Student: The target is a histidine kinase from Methylobacterium, possibly a single domain: MSVSDILNRACQSEGEEPAIVRLGHHAIELWRAAEEIGDPSLLAALRPLVEHIGRALARDVADEACMDDTLH

The starting antibody Fv, numbered sequentially along each chain, is: VH: QVQLVQSGAEVKKPGASVKVSCKASGYTFIVSSMHWVRQAPGQGLEWMGYIGLDPGATSYHQNFKDRVTMTRDTSISTAYMELSRLRSDDTAVYYCARENPWPSAGDDKFIWGQGTTVTVSS VL: DIVMSQSPSSLSASVGDRVTITCKSSQSLDSPLDGNSYLAWYQQKPGKSPKLLIYWGSTLQSGVPDRFSGSGSGTDFTLTISSLQPEDFATYYCQQWYGLWTFGQGTKLEIK

Predicted structure:
């Protein structure tokens, strides 16, 4: 399962989402807004942050955890 | 495992339009950025523009801005590039390429379609 | 636009040679946040789509032989092939994705 799959499927937790997953959702919305603005300088400034968050999420995916401690 | 499969070769007359499709398949397909790059015979790679994450904001290179439209239909995982008012120097291979902004284990950062040859001649 | 300049435009070499190709960008491609360079290298053979060799400046794509390596940072980047094989004769492109994509003009590597 890729990071993109996790973020699109919404990690369904009856407790709290892990903070890194919440950060991933906010990064997507931030990037989406920047694309609508269409300023290349803004996109270039945000890209390293978005890529960094994606790599952090990839480490969680490698653990095969969507934090199943919430019972499902 | 992710693949981009493009529509077949096209032969067009000057002044016509062409619409190339790019269908994504594989387990990692989700709404994502799709770039279009062309290559004239014997020439280098030329970035034309892209369509971003849903809802699909577009950015076009100035050389194509007045003639190109990039769209997608997420229900069938397909992106489109339409180039209008074709002229002979638009003869090229047109590639779609997917950017994955969220790198992860097992996913490639960039995945390319096989290319679609468009020939514009009178 | 971030301008990418490759050197040389063409190169003749023999099997077994060590080859270097350089790419310069008009601005830094480095991220101070993660230390990565947003620079990729591609190989392209006639009639084929570009094949990703290297991304983030020096990360080898899975399945690419380790005779290929990428180095450099900031604005100056190098692709190295340590010992040319017959299948390595192709055109090579650098590409940045720090901003909206731009490509170098390509380096054609020919058999001597």
């Amino acid at each position: 399962m890729s990071v993109s799959d996790i973020l699109n499927r919404a990690c369904q937790s009856e407790g709290e989402e892990p903070a890194i997953v919440r950060l991933g959702h906010h990064a997507i919305e931030l990037w989406r807004a920047a694309e609508e603005i269409g300023d290349p300088s803004l996109l270039a400034a945000l890209r390293p942050l978005v890529e960094h968050i994606g790599r952090a999420l990839a480490r969680d995916v490698a653990d095969e955890a969507c934090m199943d401690d919430t019972l499902h | 495992q992710v693949q981009l499969v493009q529509s077949g070769a096209e032969v067009k007359k000057p002044g016509a339009s062409v619409k190339v499709s790019c269908k994504a398949s594989g387990y990692t397909f989700i709404v994502s950025s799709m770039h279009w790059v062309r290559q004239a015979p014997g020439q280098g790679l030329e970035w034309m523009g892209y369509i971003g994450l849903d809802p699909g904001a577009t950015s076009y290179h100035q050389n194509f801005k007045d003639r190109v439209t990039m769209t997608r239909d997420t229900s069938i995982s397909t992106a489109y590039m339409e180039l209008s008012r074709l002229r002979s120097d638009d003869t090229a291979v047109y590639y779609c390429a997917r950017e994955n902004p969220w790198p992860s284990a097992g996913d490639d950062k960039f995945i390319w379609g096989q290319g679609t040859t468009v020939t514009v001649s009178s | 636009d971030i301008v990418m300049s490759q050197s040389p435009s063409s190169l003749s070499a023999s099997v077994g040679d060590r080859v270097t190709i350089t790419c310069k960008s008009s601005q830094s491609l480095d991220s101070p946040l993660d230390g990565n360079s947003y620079l990729a290298w591609y190989q392209q053979k006639p009639g084929k789509s570009p094949k990703l060799l290297i991304y983030w400046g020096s990360t080898l794509q899975s399945g690419v032989p380790d005779r290929f390596s990428g180095s450099g940072s900031g604005t100056d980047f190098t692709l190295t092939i340590s010992s040319l094989q017959p299948e390595d004769f192709a055109t090579y492109y650098c590409q940045q994705w720090y901003g909206l994509w731009t490509f170098g003009q390509g380096t054609k590597l020919e058999i001597k």

Where is the site?

Tutor: It is almost entirely helical, mixing nonpolar target residues such as V3, I28, W31, P48 and V50 with charged ones such as R32, E35, R47 and E51. All structures and outcomes here are computed predictions, not measurements.

Student: What does Y to D at light-chain position 38 do?

Tutor: The starting design has no reliable pose, so the tyrosine's contacts are unknown. The candidate scores far above it and becomes the parent sequence. The aspartate sits near target E51, a like charge, which cannot explain the gain; nearby R47 may compensate.

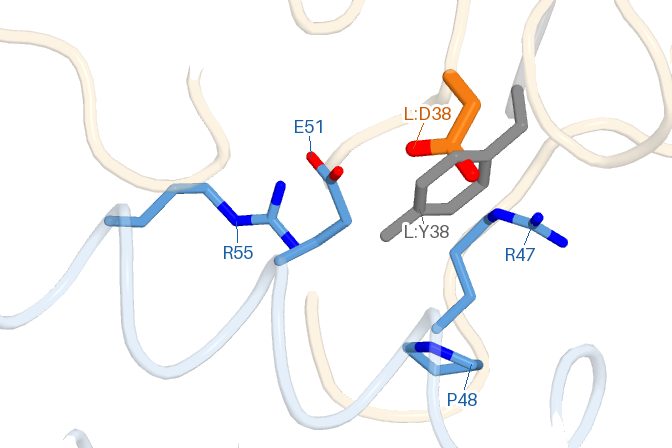
Y to D at light-chain position 38, old side chain gray and new orange, with target R47, P48, E51 and R55 in blue. These views use one predicted model apiece and draw its polar contacts as dashes; some don't hold up in repeat predictions, and the text doesn't count them.

Student: And I to T at heavy-chain position 30, with W to F at 102?

Tutor: The isoleucine grazes target R32. The tryptophan nestles among target V3, L7, G24, I28, V50, G54 and L57, hydrogen-bonding to V50's backbone. The score is about level, so the parent stays. Phenylalanine loses that bond but keeps much of the packing, which may suffice.

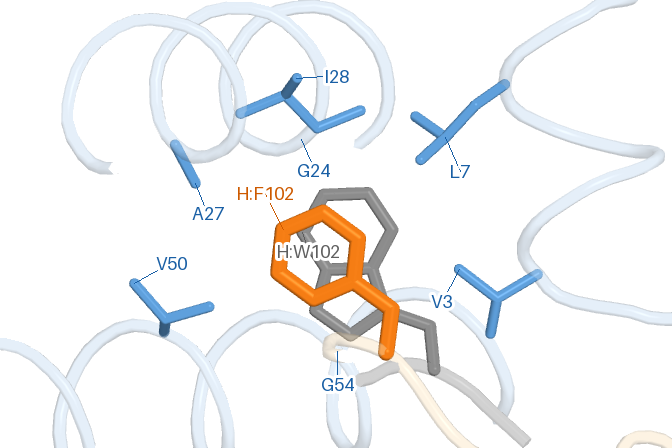
W to F at heavy-chain position 102, with target V3, L7, I28 and V50.

Student: What about D to L at heavy-chain position 54?

Tutor: The aspartate only brushes target R32. The predicted loss is large, and no dependable pose remains. Perhaps a negative charge near that arginine matters more than the light contact suggests.

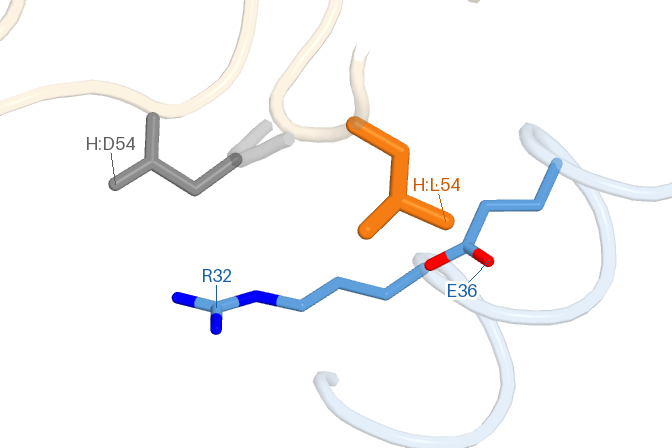
D to L at heavy-chain position 54, overlaid on the parent's pose, with target R32 and E36.

Student: P to G at light-chain position 32?

Tutor: The proline rests against target P48. This candidate underperforms in silico. Glycine makes no lasting contact, and light-chain L33 loses target L49, possibly because the loop loosens.

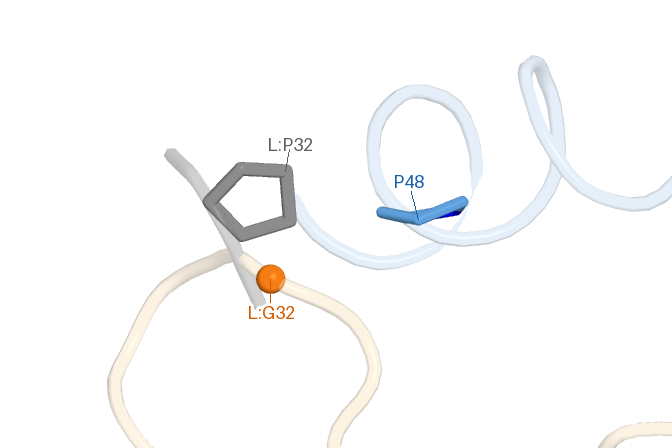
P to G at light-chain position 32, with target P48.

Student: How about P to L at heavy-chain position 101, with G to L at light-chain position 99?

Tutor: The proline skims target I28, V50 and G54, and the glycine skims R47. The pair is superior by the score and enters the parent sequence. Heavy-chain L101 now meets target W31, and light-chain L99 meets target P40. Added nonpolar packing probably helps, though neither substitution can be credited alone.

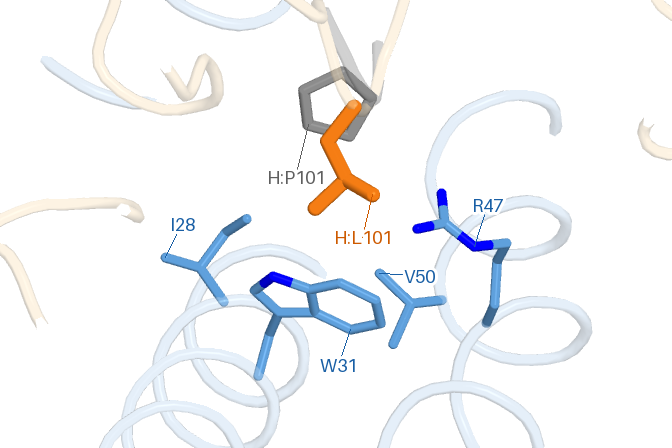
P to L at heavy-chain position 101, with target I28, W31, R47 and V50.

Student: T to S at heavy-chain position 28?

Tutor: The threonine hardly reaches target S4. The score holds steady, and the parent stays. Serine hydrogen-bonds to S4, perhaps merely replacing a bond to water.

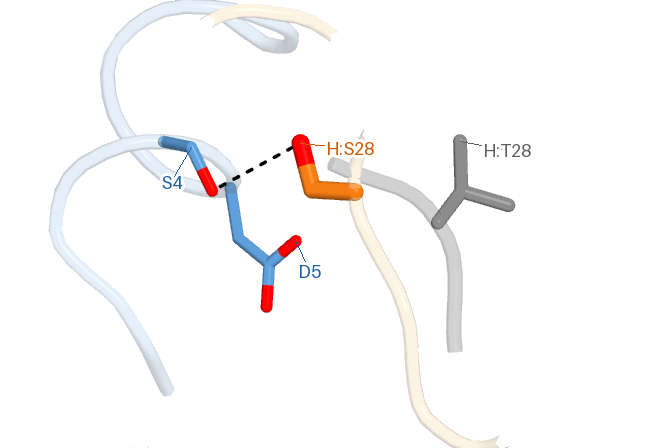
T to S at heavy-chain position 28, with target S4 and D5.

Student: What happens with W to N at heavy-chain position 102?

Tutor: The tryptophan covers the nonpolar patch around target V3, I28 and V50. The candidate scores far below the parent and has no trustworthy pose. A small polar amide presumably cannot replace the ring's packing, as phenylalanine largely can.

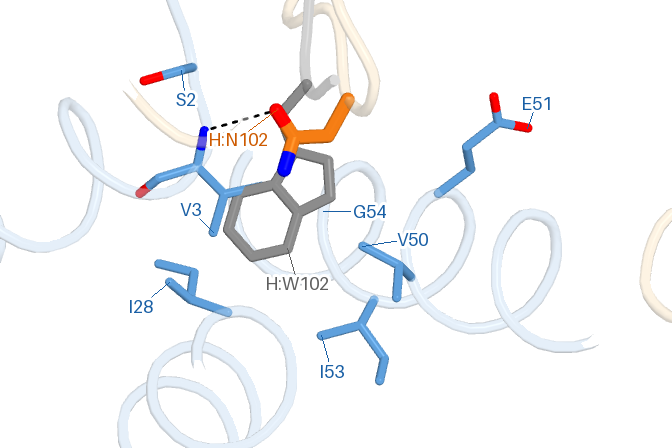
W to N at heavy-chain position 102, with target V3, I28, V50 and G54.

Student: And P to S at heavy-chain position 55, with P to Y at light-chain position 32?

Tutor: The first proline grazes target E36; the second lies against P48. The result is a predicted gain, and both substitutions carry forward. Serine contacts target R32 and hydrogen-bonds to E35, while heavy-chain Y50 loses its own bond there. The new tyrosine packs against target A45 and P48 and bonds to A45's backbone. Either substitution's added contacts could be responsible.

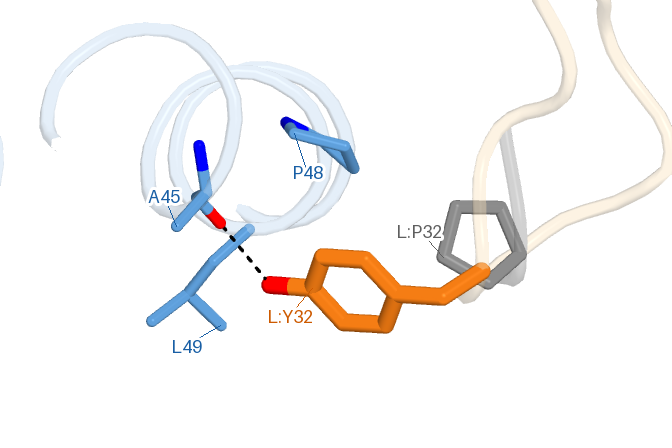
P to Y at light-chain position 32, with target A45, P48 and L49.

Student: E to R at heavy-chain position 99, with S to T at light-chain position 31?

Tutor: The glutamate forms a salt bridge with target R47, and the serine touches P48. The score is essentially unchanged, so neither is kept. Threonine retains that contact, while arginine pairs with target E51 but sits near R47, apparently trading one charge partner for another.

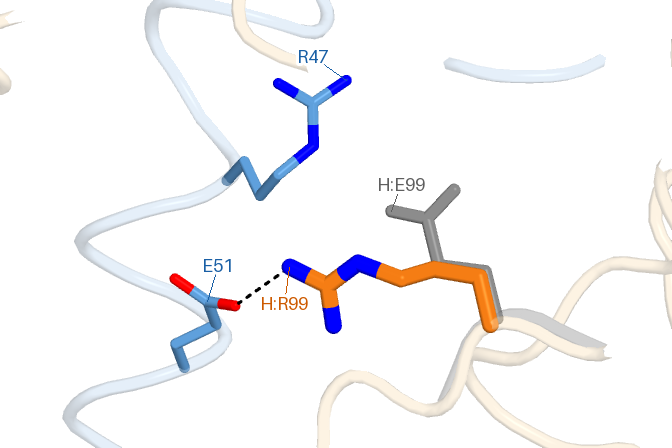
E to R at heavy-chain position 99, with target R47 and E51.

Student: Y to W at light-chain position 98?

Tutor: The tyrosine leans on target A44, and its backbone bonds to R47. The candidate roughly ties with the parent, which stays. Tryptophan preserves both interactions, so either ring seems adequate.

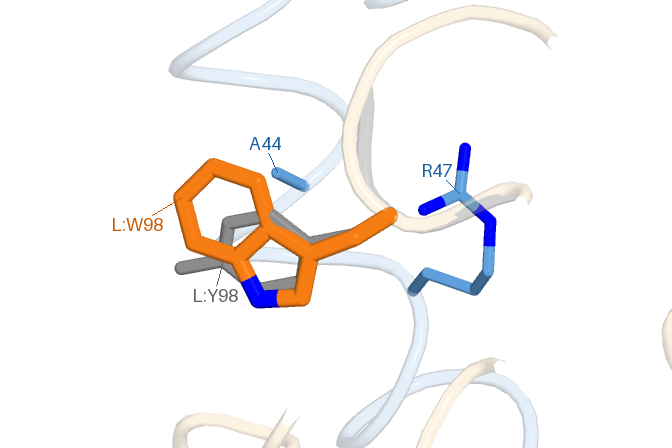
Y to W at light-chain position 98, with target A44 and R47.

Student: What about D to G at heavy-chain position 54, with L to R at 101?

Tutor: In this parent, the aspartate forms a salt bridge with target R32, and the leucine contacts W31, R47, V50 and E51. The candidate is far inferior by the score, with no reliable pose. Glycine removes a charge partner and arginine brings charge into a partly nonpolar spot; either could hurt.

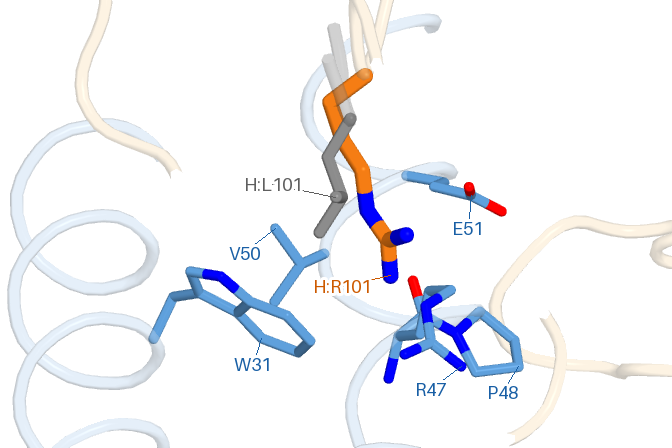
L to R at heavy-chain position 101, overlaid on the parent's pose, with target W31, R47, V50 and E51.

Student: S to Y at heavy-chain position 55, with Y to I at light-chain position 32?

Tutor: The serine hydrogen-bonds to target E35, and the tyrosine to A45's backbone. This brings a large predicted loss. Heavy-chain Y55 still touches target R32, but both bonds vanish and isoleucine finds no stable contact. Those losses probably matter, though their shares are unknown.

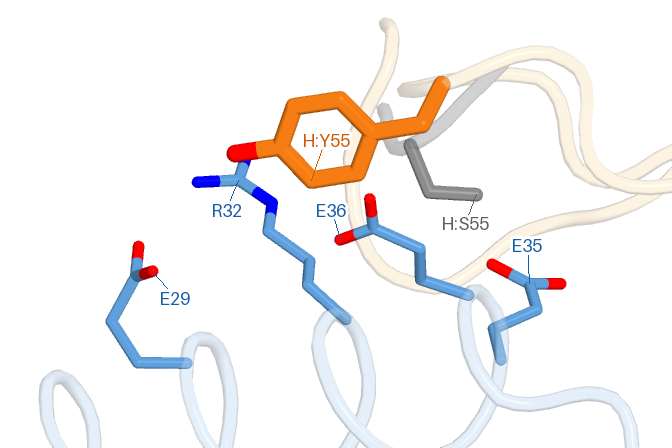
S to Y at heavy-chain position 55, with target R32, E35 and E36.

Student: And I to L at heavy-chain position 30, with Y to W at light-chain position 98?

Tutor: The isoleucine touches target S4 and I28; the tyrosine, A44 and R47. The score is comparable, and neither is adopted. Tryptophan again keeps its contacts, while leucine keeps only I28, suggesting that S4 contributes little.

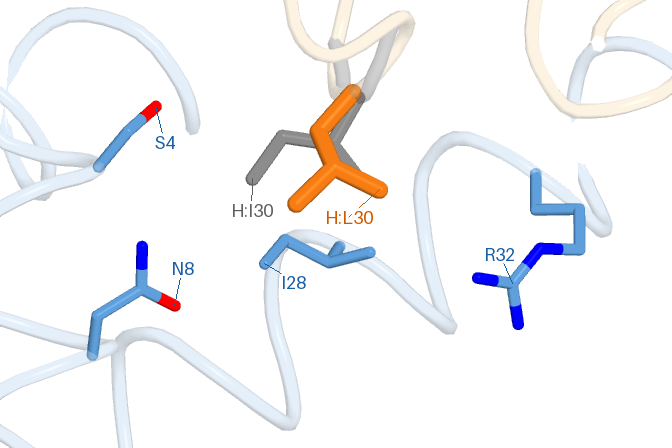
I to L at heavy-chain position 30, with target S4, N8, I28 and R32.

Student: I to Q at heavy-chain position 30?

Tutor: The isoleucine again lies against target S4 and I28. There is no clear predicted change, so the parent stands. Glutamine still reaches I28, so this position seems to tolerate polarity.

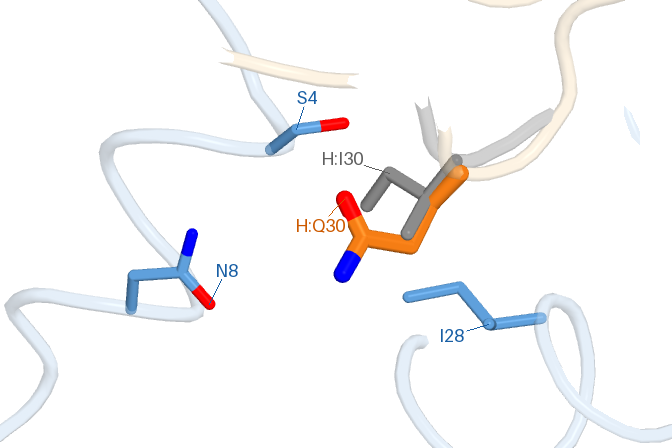
I to Q at heavy-chain position 30, with target S4, N8 and I28.

Student: How about W to Y at light-chain position 97, with L to D at 100?

Tutor: The tryptophan packs against target R47 and bonds to it through the backbone; the leucine touches P40. The candidate scores about even and is not kept. The backbone bond survives while both packing contacts go. A new hydrogen bond from light-chain W56 to target E51 may offset that.

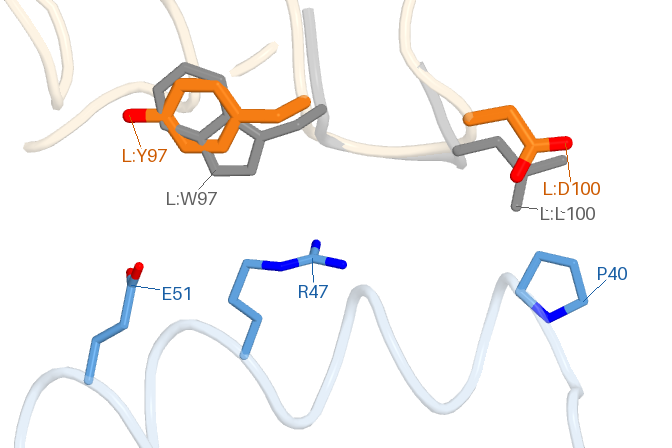
W to Y at light-chain position 97 and L to D at 100, with target P40, R47 and E51.

Student: W to H at heavy-chain position 102, with Y to Q at light-chain position 32?

Tutor: The tryptophan fills the nonpolar patch, and the tyrosine holds target A45 and P48. The pair underperforms by a wide margin in silico. Histidine reaches only target S2 and V3, and glutamine makes no persistent contact. Lost packing at either site could explain it.

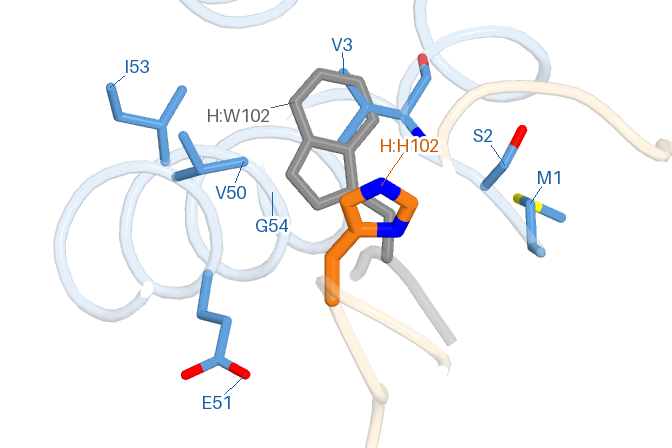
W to H at heavy-chain position 102, with target S2, V3, V50 and G54.

Student: Which candidate ranks highest overall?

Tutor: The one with heavy-chain S55 and L101 and light-chain Y32, D38 and L99. It scores far above the start, with moderate confidence in its predicted interface: VH: QVQLVQSGAEVKKPGASVKVSCKASGYTFIVSSMHWVRQAPGQGLEWMGYIGLDSGATSYHQNFKDRVTMTRDTSISTAYMELSRLRSDDTAVYYCARENLWPSAGDDKFIWGQGTTVTVSS VL: DIVMSQSPSSLSASVGDRVTITCKSSQSLDSYLDGNSDLAWYQQKPGKSPKLLIYWGSTLQSGVPDRFSGSGSGTDFTLTISSLQPEDFATYYCQQWYLLWTFGQGTKLEIK

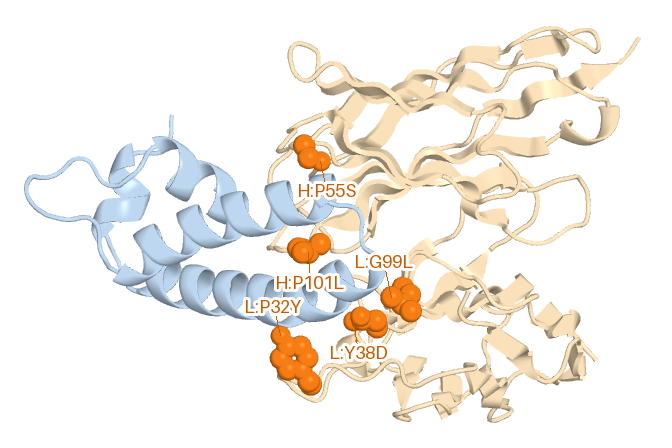
The whole complex, target pale blue and binder pale orange, with side chains that differ from the start as orange spheres.

Student: What does this target want from a binder?

Tutor: The predictions favor a large nonpolar ring, W or F, at heavy-chain position 102, against target V3, L7, I28 and V50. They also favor aspartates at light-chain 38 and heavy-chain 54, which in this complex form salt bridges with target R47 and R32 respectively.

Other preferences are supported as pairs: leucines at heavy-chain 101 and light-chain 99 for target W31 and P40, and heavy-chain S55 with light-chain Y32 for hydrogen bonds to target E35 and A45. Heavy-chain 30 accepts varied side chains, and light-chain 98 takes Y or W.

The predictions argue against asparagine at heavy-chain 102, leucine at heavy-chain 54, glycine at light-chain 32 and tyrosine at light-chain 38. Heavy-chain G54, Y55, R101 and H102 and light-chain I32 and Q32 are also suspect, though each appears only alongside another substitution.